Mutating a nanobody against a RusA family endodeoxyribonuclease

The starting design is a 122-residue nanobody (VHH) modelled against a RusA family crossover junction endodeoxyribonuclease from Nocardiaceae. Every structure and binding change described here comes from a computer prediction, and none is measured.

Target sequence: MTRSGTTYTLDIPHERPPMTANDQRRATWPQVRVAKSRTASDVAWMARQAKLQPIPGPVRVTVTWWAPNARRRDPDCLGPWCKAALDALVSCGVLVDDSSRFVLSVTQEIRLDRENPRITITLEPEEGDHA

Starting design: QVQLQESGGGLVQAGGSLRLSCAKSGRDSSRYPMGWFRQAPGKEREFVAAIDRGGTSTNYADSVKGRFTILRDKGMNTAYLQMNSLEPEDTAVYYCAAAYVFTSDLSLYKFWGQGTQVTVSS

Co-folded model of the target and the binder:
Amino acid sequence: MTRSGTTYTLDIPHERPPMTANDQRRATWPQVRVAKSRTASDVAWMARQAKLQPIPGPVRVTVTWWAPNARRRDPDCLGPWCKAALDALVSCGVLVDDSSRFVLSVTQEIRLDRENPRITITLEPEEGDHA
Amino acid sequence: QVQLQESGGGLVQAGGSLRLSCAKSGRDSSRYPMGWFRQAPGKEREFVAAIDRGGTSTNYADSVKGRFTILRDKGMNTAYLQMNSLEPEDTAVYYCAAAYVFTSDLSLYKFWGQGTQVTVSS
């Protein structure tokens, strides 16, 4: 029996995103594909290891970069990472799709963790009537 | 292989404190999100607290917020549950567990300890 409303946080071992929004604007198409593929592969692998079950209803998503230092960063630098991660979660079946019916929000955060830099994805299923 | 062993349980008077420890051992040196669960007689096992792989994020059941604190050491081989202001309703067998995801969902925890009894007398 699956309980809705429980949150799930995947810890992706990316000390930094393979490609920030600024990097993407300067990148070649093959460079963009490589960065997206790395994020997608690692997210899918971690979701499978955790044995995450499909979430049938809408979710709120928070992506947090636990950065290794306090350098100034644009608040939207995680855009490419978030897109690749959501696509991967759809492809591996954890999310139904990434439309606004099923992904109600994507919050991007940058926090500091000098000892364990990483990027985390938190999925918060909502109890909602969508059937 | 991950092996978990709890310690620190016992008998305590209401209002008292206990600190549970959970030692992780085995060949697997990976760091895991860890959680504490408890089971009172006649009840189902329930979530108490969880801590993420890095030790930075925590989650608590509403019934223990403000009274219990989950911690882990810098070596990441030991997790602790500091239990303050204990009430008779906290009486249960307490289980340490580990998962590949930081969650309160009991069904996703793969590795479990044997449990330690905590008894809170009035």

Numbering runs sequentially along each chain, without an antibody scheme, and residues are the binder's unless marked as the target's. CDR3 lies along a target strand. Phe102 makes a backbone-to-backbone hydrogen bond with target Thr9, Thr103 hydrogen-bonds to the backbone of target Thr7, and Val101, Thr103, Asp105 and Leu108 gather around target Tyr8. Tyr100 rests on a target helix. In CDR2, Asp52 and Arg53 form salt bridges with target Arg118 and Asp11 respectively, and Thr56 meets target Trp66. In CDR1, Arg31 hydrogen-bonds to target Asn116. Each trial is compared with the parent sequence, meaning the best design so far.

Trial 1 makes T56F and D105M. Thr56 sits against target Trp66, and Asp105 touches and hydrogen-bonds to target Tyr8. With both mutations in place, the binder is predicted to bind far worse. No reliable pose emerges. Methionine cannot reproduce the aspartate's hydrogen bond, which may matter, although the bulk of Phe56 could also contribute.

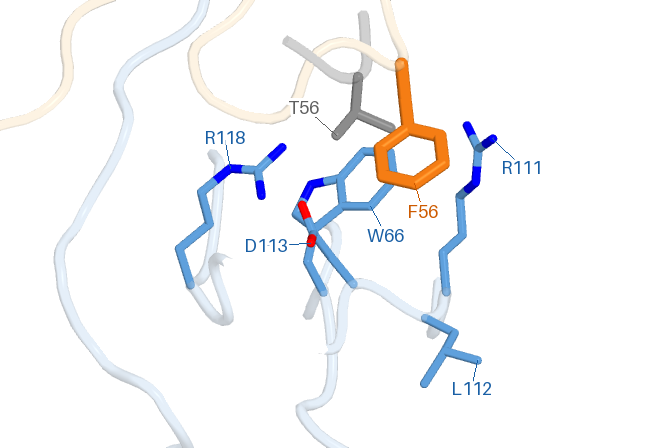
T56F beside target Trp66, Asp113 and Arg118, with the old side chain gray, the new one orange and target residues blue. These views use one predicted model apiece and draw its polar contacts as dashes; only those that persist from model to model count as bonds in the text.

Trial 2 makes V101T and D105R. Val101 nestles among target Tyr8, Thr9, Leu10 and Ala50, while Asp105 hydrogen-bonds to target Tyr8. The pair greatly weakens predicted binding, and the binder's placement becomes uncertain. A hydroxyl in a largely nonpolar niche and a long cation replacing a short acid are both plausible causes.

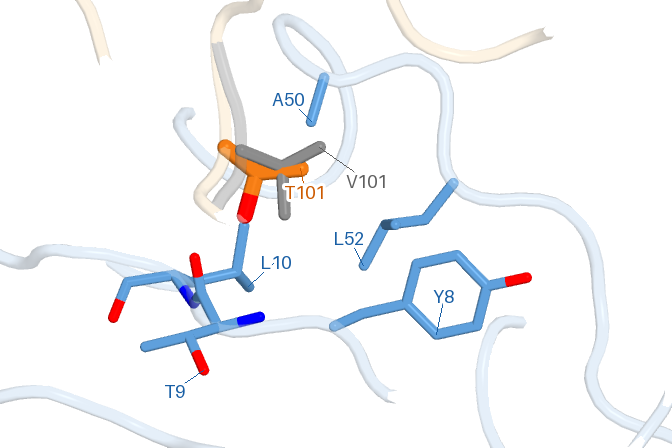
V101T, overlaid on the parent's pose, among target Tyr8, Thr9, Leu10, Ala50 and Leu52.

Trial 3 makes T56E and F102Y. Thr56 contacts target Trp66, and Phe102 lies on target Thr9. This variant is expected to bind less avidly than the parent sequence. Both new residues keep the old contacts, but Glu56 brings its negative charge close to target Asp113, so repulsion is the likelier explanation.

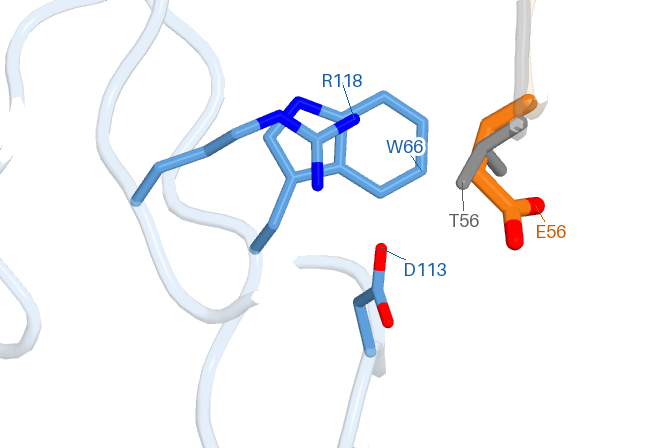
T56E with target Trp66, Asp113 and Arg118.

Trial 4 makes G54N and T103S. Gly54 in CDR2 grazes target Asn116, and Thr103 engages the target's Thr7 backbone and Tyr8. The computed effect is to reduce binding. Asn54 hydrogen-bonds to target Asp11 and leans on target Asn116, while Ser103 keeps the threonine's contacts. However, Val101 loses target Thr9 and Ala50, and Asp105 gains contact with target Thr6 but drops its hydrogen bond to target Tyr8. The threonine methyl may help hold CDR3 in position.

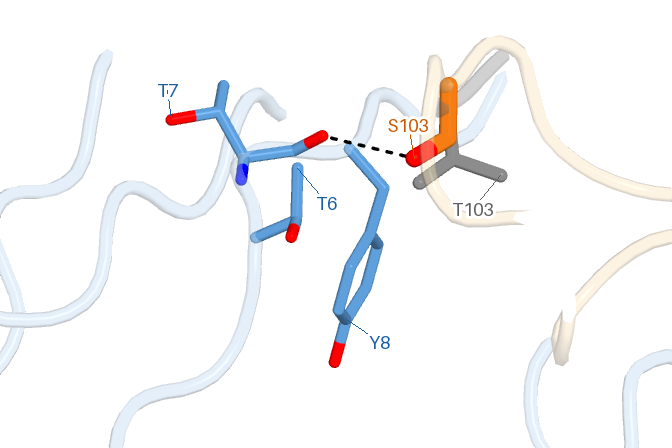
T103S with target Thr6, Thr7 and Tyr8.

Trial 5 makes D52M and F102S. Asp52 pairs with target Arg118, and Phe102 covers target Thr9. With these mutations, the binder is modelled as binding worse. Met52 trades the salt bridge for contact with target Thr9 and Asp11. Ser102 keeps the backbone hydrogen bond but no longer packs against target Thr9. The missing ring may be the cost, though the two effects cannot be separated.

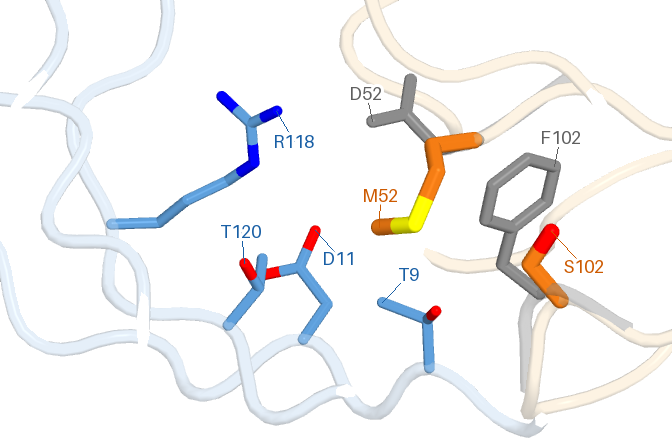
F102S and D52M with target Thr9, Asp11, Arg118 and Thr120.

Trial 6 makes R53Q and T56S. Arg53 forms a salt bridge with target Asp11, and Thr56 touches target Trp66. The mutations leave predicted binding about unchanged, and the parent sequence stays. Gln53 still rests on target Asp11 and Ser56 on target Trp66, which suggests that the positive charge at 53 is dispensable.

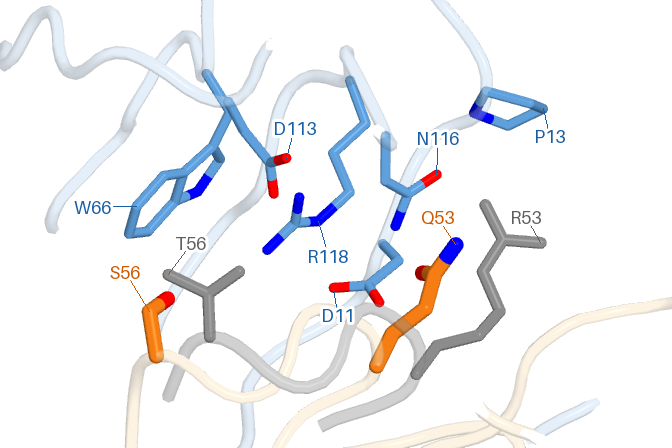
R53Q and T56S with target Asp11, Trp66, Asn116 and Arg118.

Trial 7 makes T103M and D105M. Thr103 hydrogen-bonds to the target's Thr7 backbone and Asp105 to its Tyr8. The variant is expected to bind far less avidly than the parent sequence, and it finds no dependable position. Removing both polar side chains probably unfastens this part of CDR3.

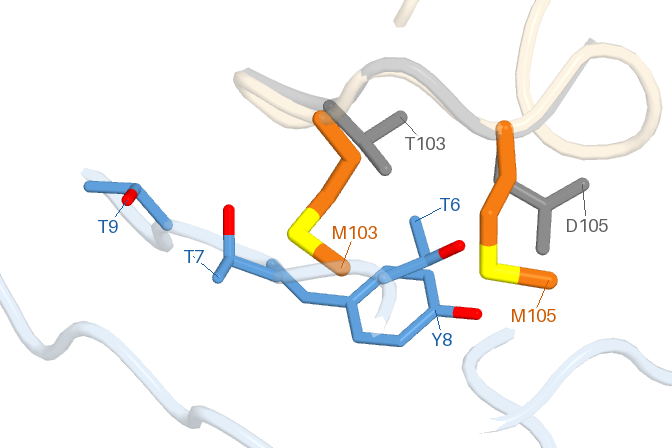
T103M and D105M, overlaid on the parent's pose, along target Thr6 to Thr9.

Trial 8 makes R53K and T103N. Arg53 pairs with target Asp11, and Thr103 fits against target Thr7 and Tyr8. The modelled result is a large reduction in binding, with no trustworthy contacts to read. Lysine keeps the charge, so suspicion falls on Asn103, whose amide may not match the reach and geometry of a hydroxyl.

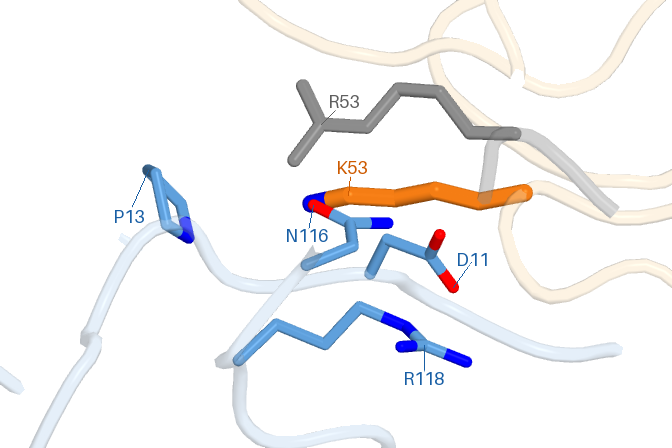
R53K with target Asp11, Pro13, Asn116 and Arg118.

Trial 9 makes Y100L and S104M in CDR3. Tyr100 lies on the target helix at Gln49 and Ala50, while Ser104 only brushes target Thr6 and Thr7. With this pair, the binder is predicted to bind much worse, and its pose is unresolved. Leucine may cover the helix less well than a flat ring, or methionine may crowd the loop.

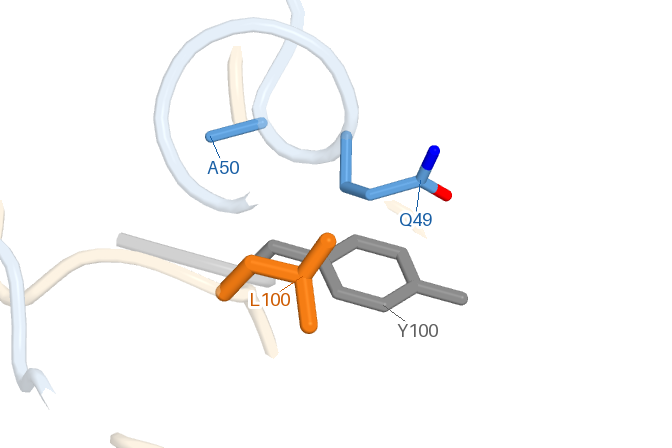
Y100L with target Gln49 and Ala50.

Trial 10 makes R53K and T103E, again changing the partners of the target's Asp11 and its Thr7 backbone. The mutations sharply weaken computed binding and leave no convincing complex. Glutamate is longer than threonine and, when charged, cannot donate a side-chain hydrogen bond, so it probably suits this site poorly. R53K is shared with trial 8 and cannot be cleared.

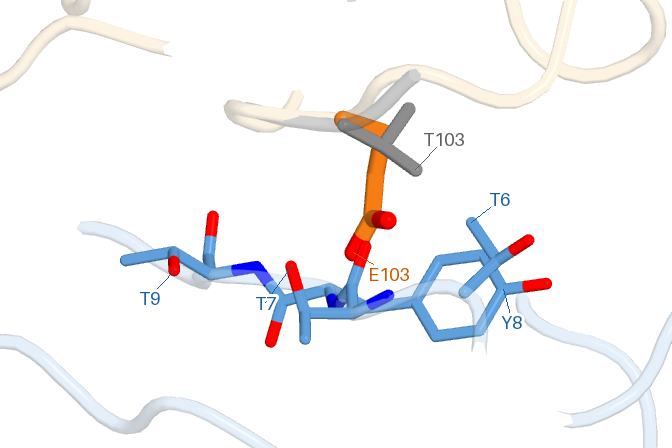
T103E, overlaid on the parent's pose, along target Thr6 to Thr9.

Trial 11 makes G54N and T56I. Gly54 skims target Asn116, and Thr56 meets target Trp66. The variant is expected to bind about as well as the parent sequence and is not kept. Asn54 settles against target Asn116, Ile56 stays on target Trp66, and Lys110 reaches target Lys51. The salt bridge from Asp52 to target Arg118 disappears, so it seems either minor or offset by the new packing.

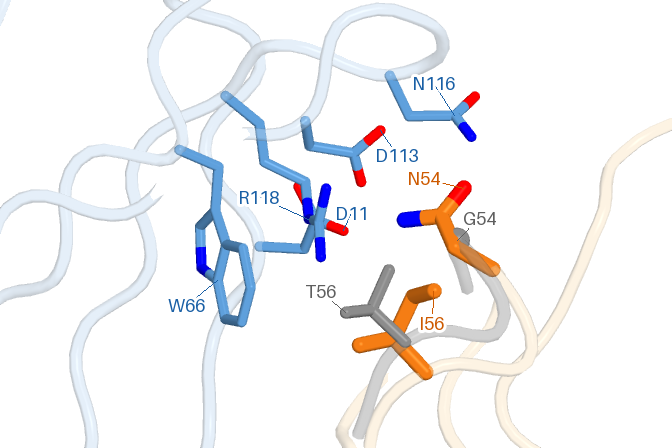
T56I and G54N with target Trp66, Asp113, Asn116 and Arg118.

Trial 12 makes D52G and T103V. Asp52 pairs with target Arg118, and Thr103 hydrogen-bonds to the target's Thr7 backbone. The predicted effect is a steep drop in binding, without a credible pose. Valine has nearly the shape of threonine but lacks its hydroxyl, which points to that hydrogen bond. Gly52 may also loosen CDR2.

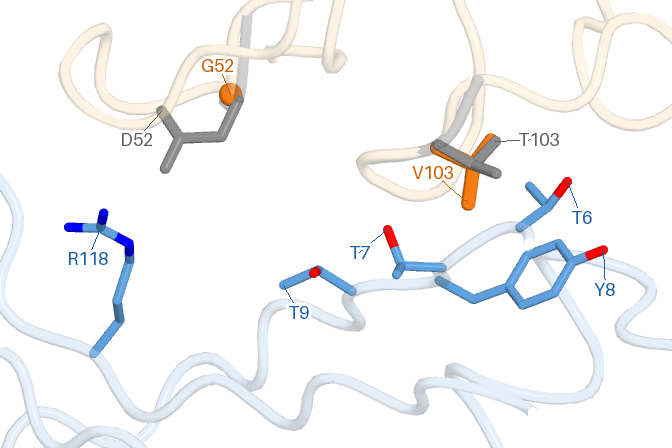
T103V and D52G, overlaid on the parent's pose, with target Thr6 to Thr9 and Arg118.

Trial 13 makes R53W and G54N. Arg53 has its salt bridge to target Asp11, and Gly54 scarcely reaches target Asn116. With both in place, the binder is predicted to bind better, and this variant becomes the parent sequence. Trp53 hydrogen-bonds to target Asp11 and lies across target Asp11 and Asn116. Asn54 makes only glancing contacts, and Asp52 loses its salt bridge. The indole, offering a hydrogen-bond donor on a broad surface, may explain the gain, but it is not tested alone.

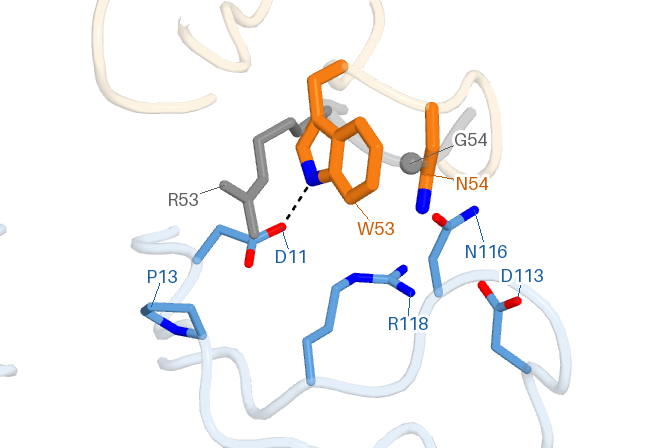
R53W and G54N with target Asp11, Pro13, Asp113, Asn116 and Arg118.

Trial 14 makes Y100N and V101L. Tyr100 covers target Gln49 and Ala50, and Val101 sits between the target's strand and helix. The mutations greatly weaken modelled binding, and the binder cannot be placed with confidence. Asparagine gives up the ring's surface, and leucine may be too large for the valine's niche.

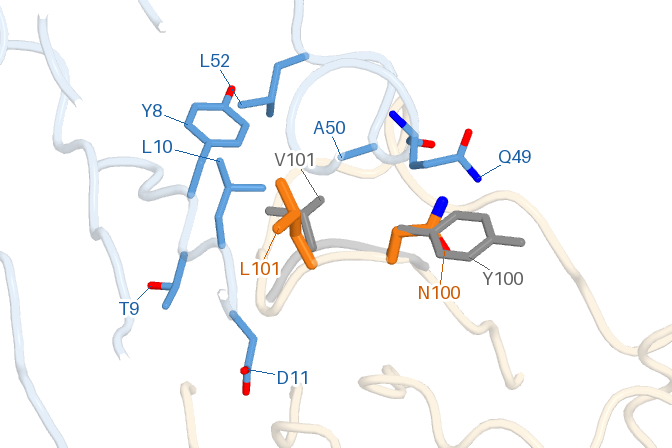
V101L and Y100N, overlaid on the parent's pose, with target Tyr8, Leu10, Gln49, Ala50 and Leu52.

Trial 15 makes F102Y and K110L. Phe102 lies on target Thr9, while Lys110 in CDR3 has no steady partner. The variant is expected to bind more avidly than the parent sequence and replaces it. Tyr102 preserves the packing and backbone hydrogen bond, and Leu110 rests against target Lys51. Leucine may remove repulsion between the lysines while meeting the hydrocarbon stem of target Lys51, though Tyr102 could share the credit.

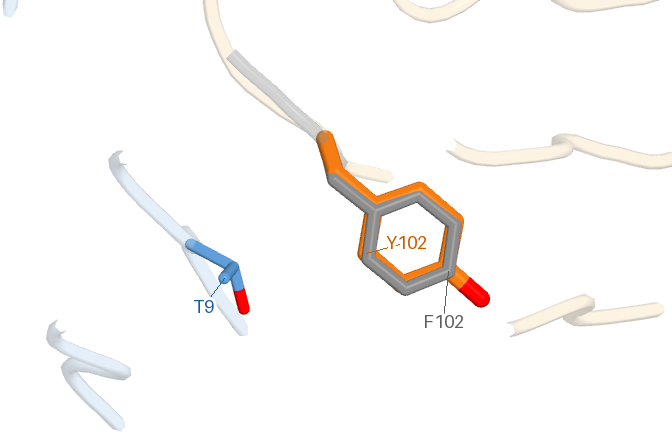
F102Y with target Thr9.

Trial 16 makes N54A and L108M. Asn54 brushes target Asp113, Asn116 and Arg118, and Leu108 touches target Tyr8. The computed effect is to improve binding, so both mutations carry forward. Ala54 fits against target Asn116, and Met108 spans target Tyr8 and Leu52. Target Arg118 regains its salt bridge with Asp52 and forms a hydrogen bond with Thr56. The small alanine may let CDR2 settle closer, while the flexible methionine may extend the nonpolar patch.

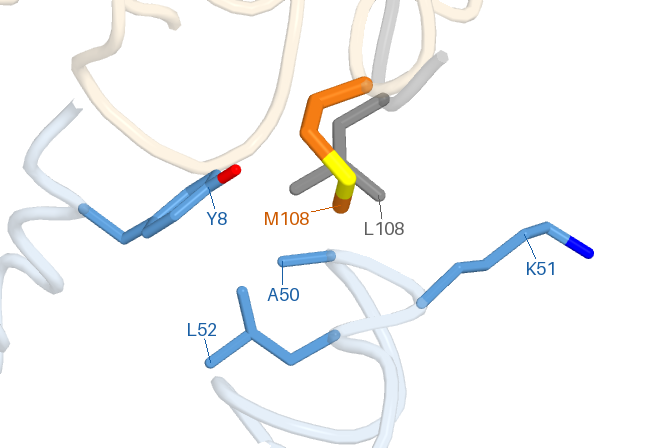
L108M with target Tyr8, Ala50, Lys51 and Leu52.

Trial 17 makes S57P and Y100G. Ser57 in CDR2 grazes target Trp66, and Tyr100 rests on target Gln49 and Ala50. With these changes, the binder is predicted to bind far worse, and no firm pose remains. Glycine removes the ring and probably makes CDR3 more flexible, while proline could distort CDR2.

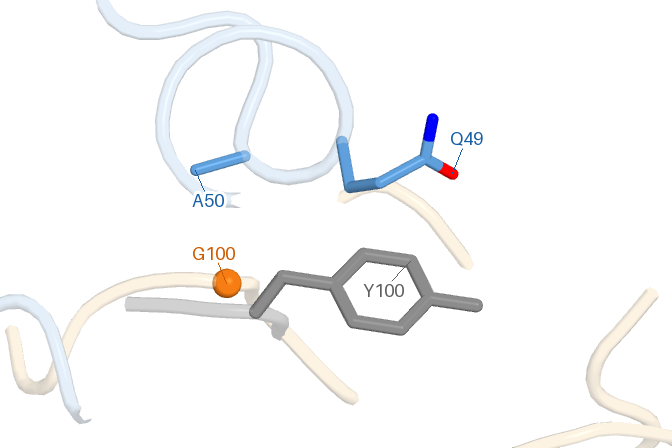
Y100G with target Gln49 and Ala50.

Trial 18 makes A54N and Y102L. Ala54 contacts target Asn116, and Tyr102 lies on target Thr9. The pair strongly weakens predicted binding. Asn54 hydrogen-bonds to target Asp113, Thr56 loses its bond to target Arg118, and Leu102 keeps the tyrosine's interactions. The contacts do not explain so large a fall. Earlier parent sequences carry Asn54, so a preference for an aromatic ring at 102 is plausible.

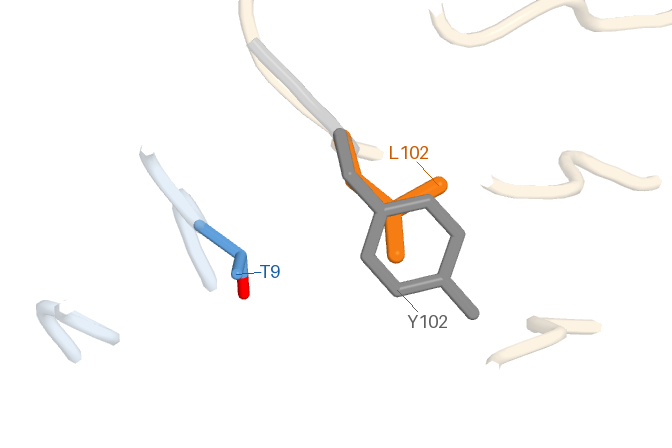
Y102L with target Thr9.

The best design overall comes from trial 16. It differs from the start by R53W, G54A, F102Y, L108M and K110L, and is predicted to bind far better, with a confidently modelled interface.

Final design: QVQLQESGGGLVQAGGSLRLSCAKSGRDSSRYPMGWFRQAPGKEREFVAAIDWAGTSTNYADSVKGRFTILRDKGMNTAYLQMNSLEPEDTAVYYCAAAYVYTSDLSMYLFWGQGTQVTVSS

In this complex, Arg31 forms a salt bridge with target Asp11 and touches target Pro13. Trp53 also reaches target Arg118, and Val101 reaches target Leu52.

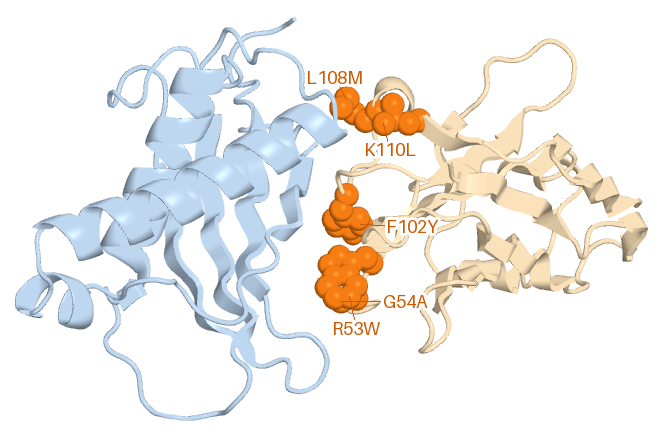
The whole final complex, with the target pale blue, the binder pale orange and side chains that differ from the start as orange spheres.

The predictions favor a binder anchored by CDR3 along target Thr7 to Leu10 and the neighboring helix. That means tyrosine at 100, a compact valine at 101, an aromatic ring at 102, threonine at 103 for the target backbone, and aspartate at 105 for target Tyr8. At the edge of this patch, they favor nonpolar side chains such as Met108 and Leu110. In CDR2, they favor tryptophan at 53 over target Asp11 and a small alanine at 54, while 56 appears to accept modest uncharged side chains.

Because the mutations come in pairs, each preference is an inference. The changes to avoid are an acid at 56 near target Asp113, loss of the ring at 102, and above all replacement of Tyr100, Val101, Thr103 or Asp105, since every variant altering one of those four is predicted to bind worse.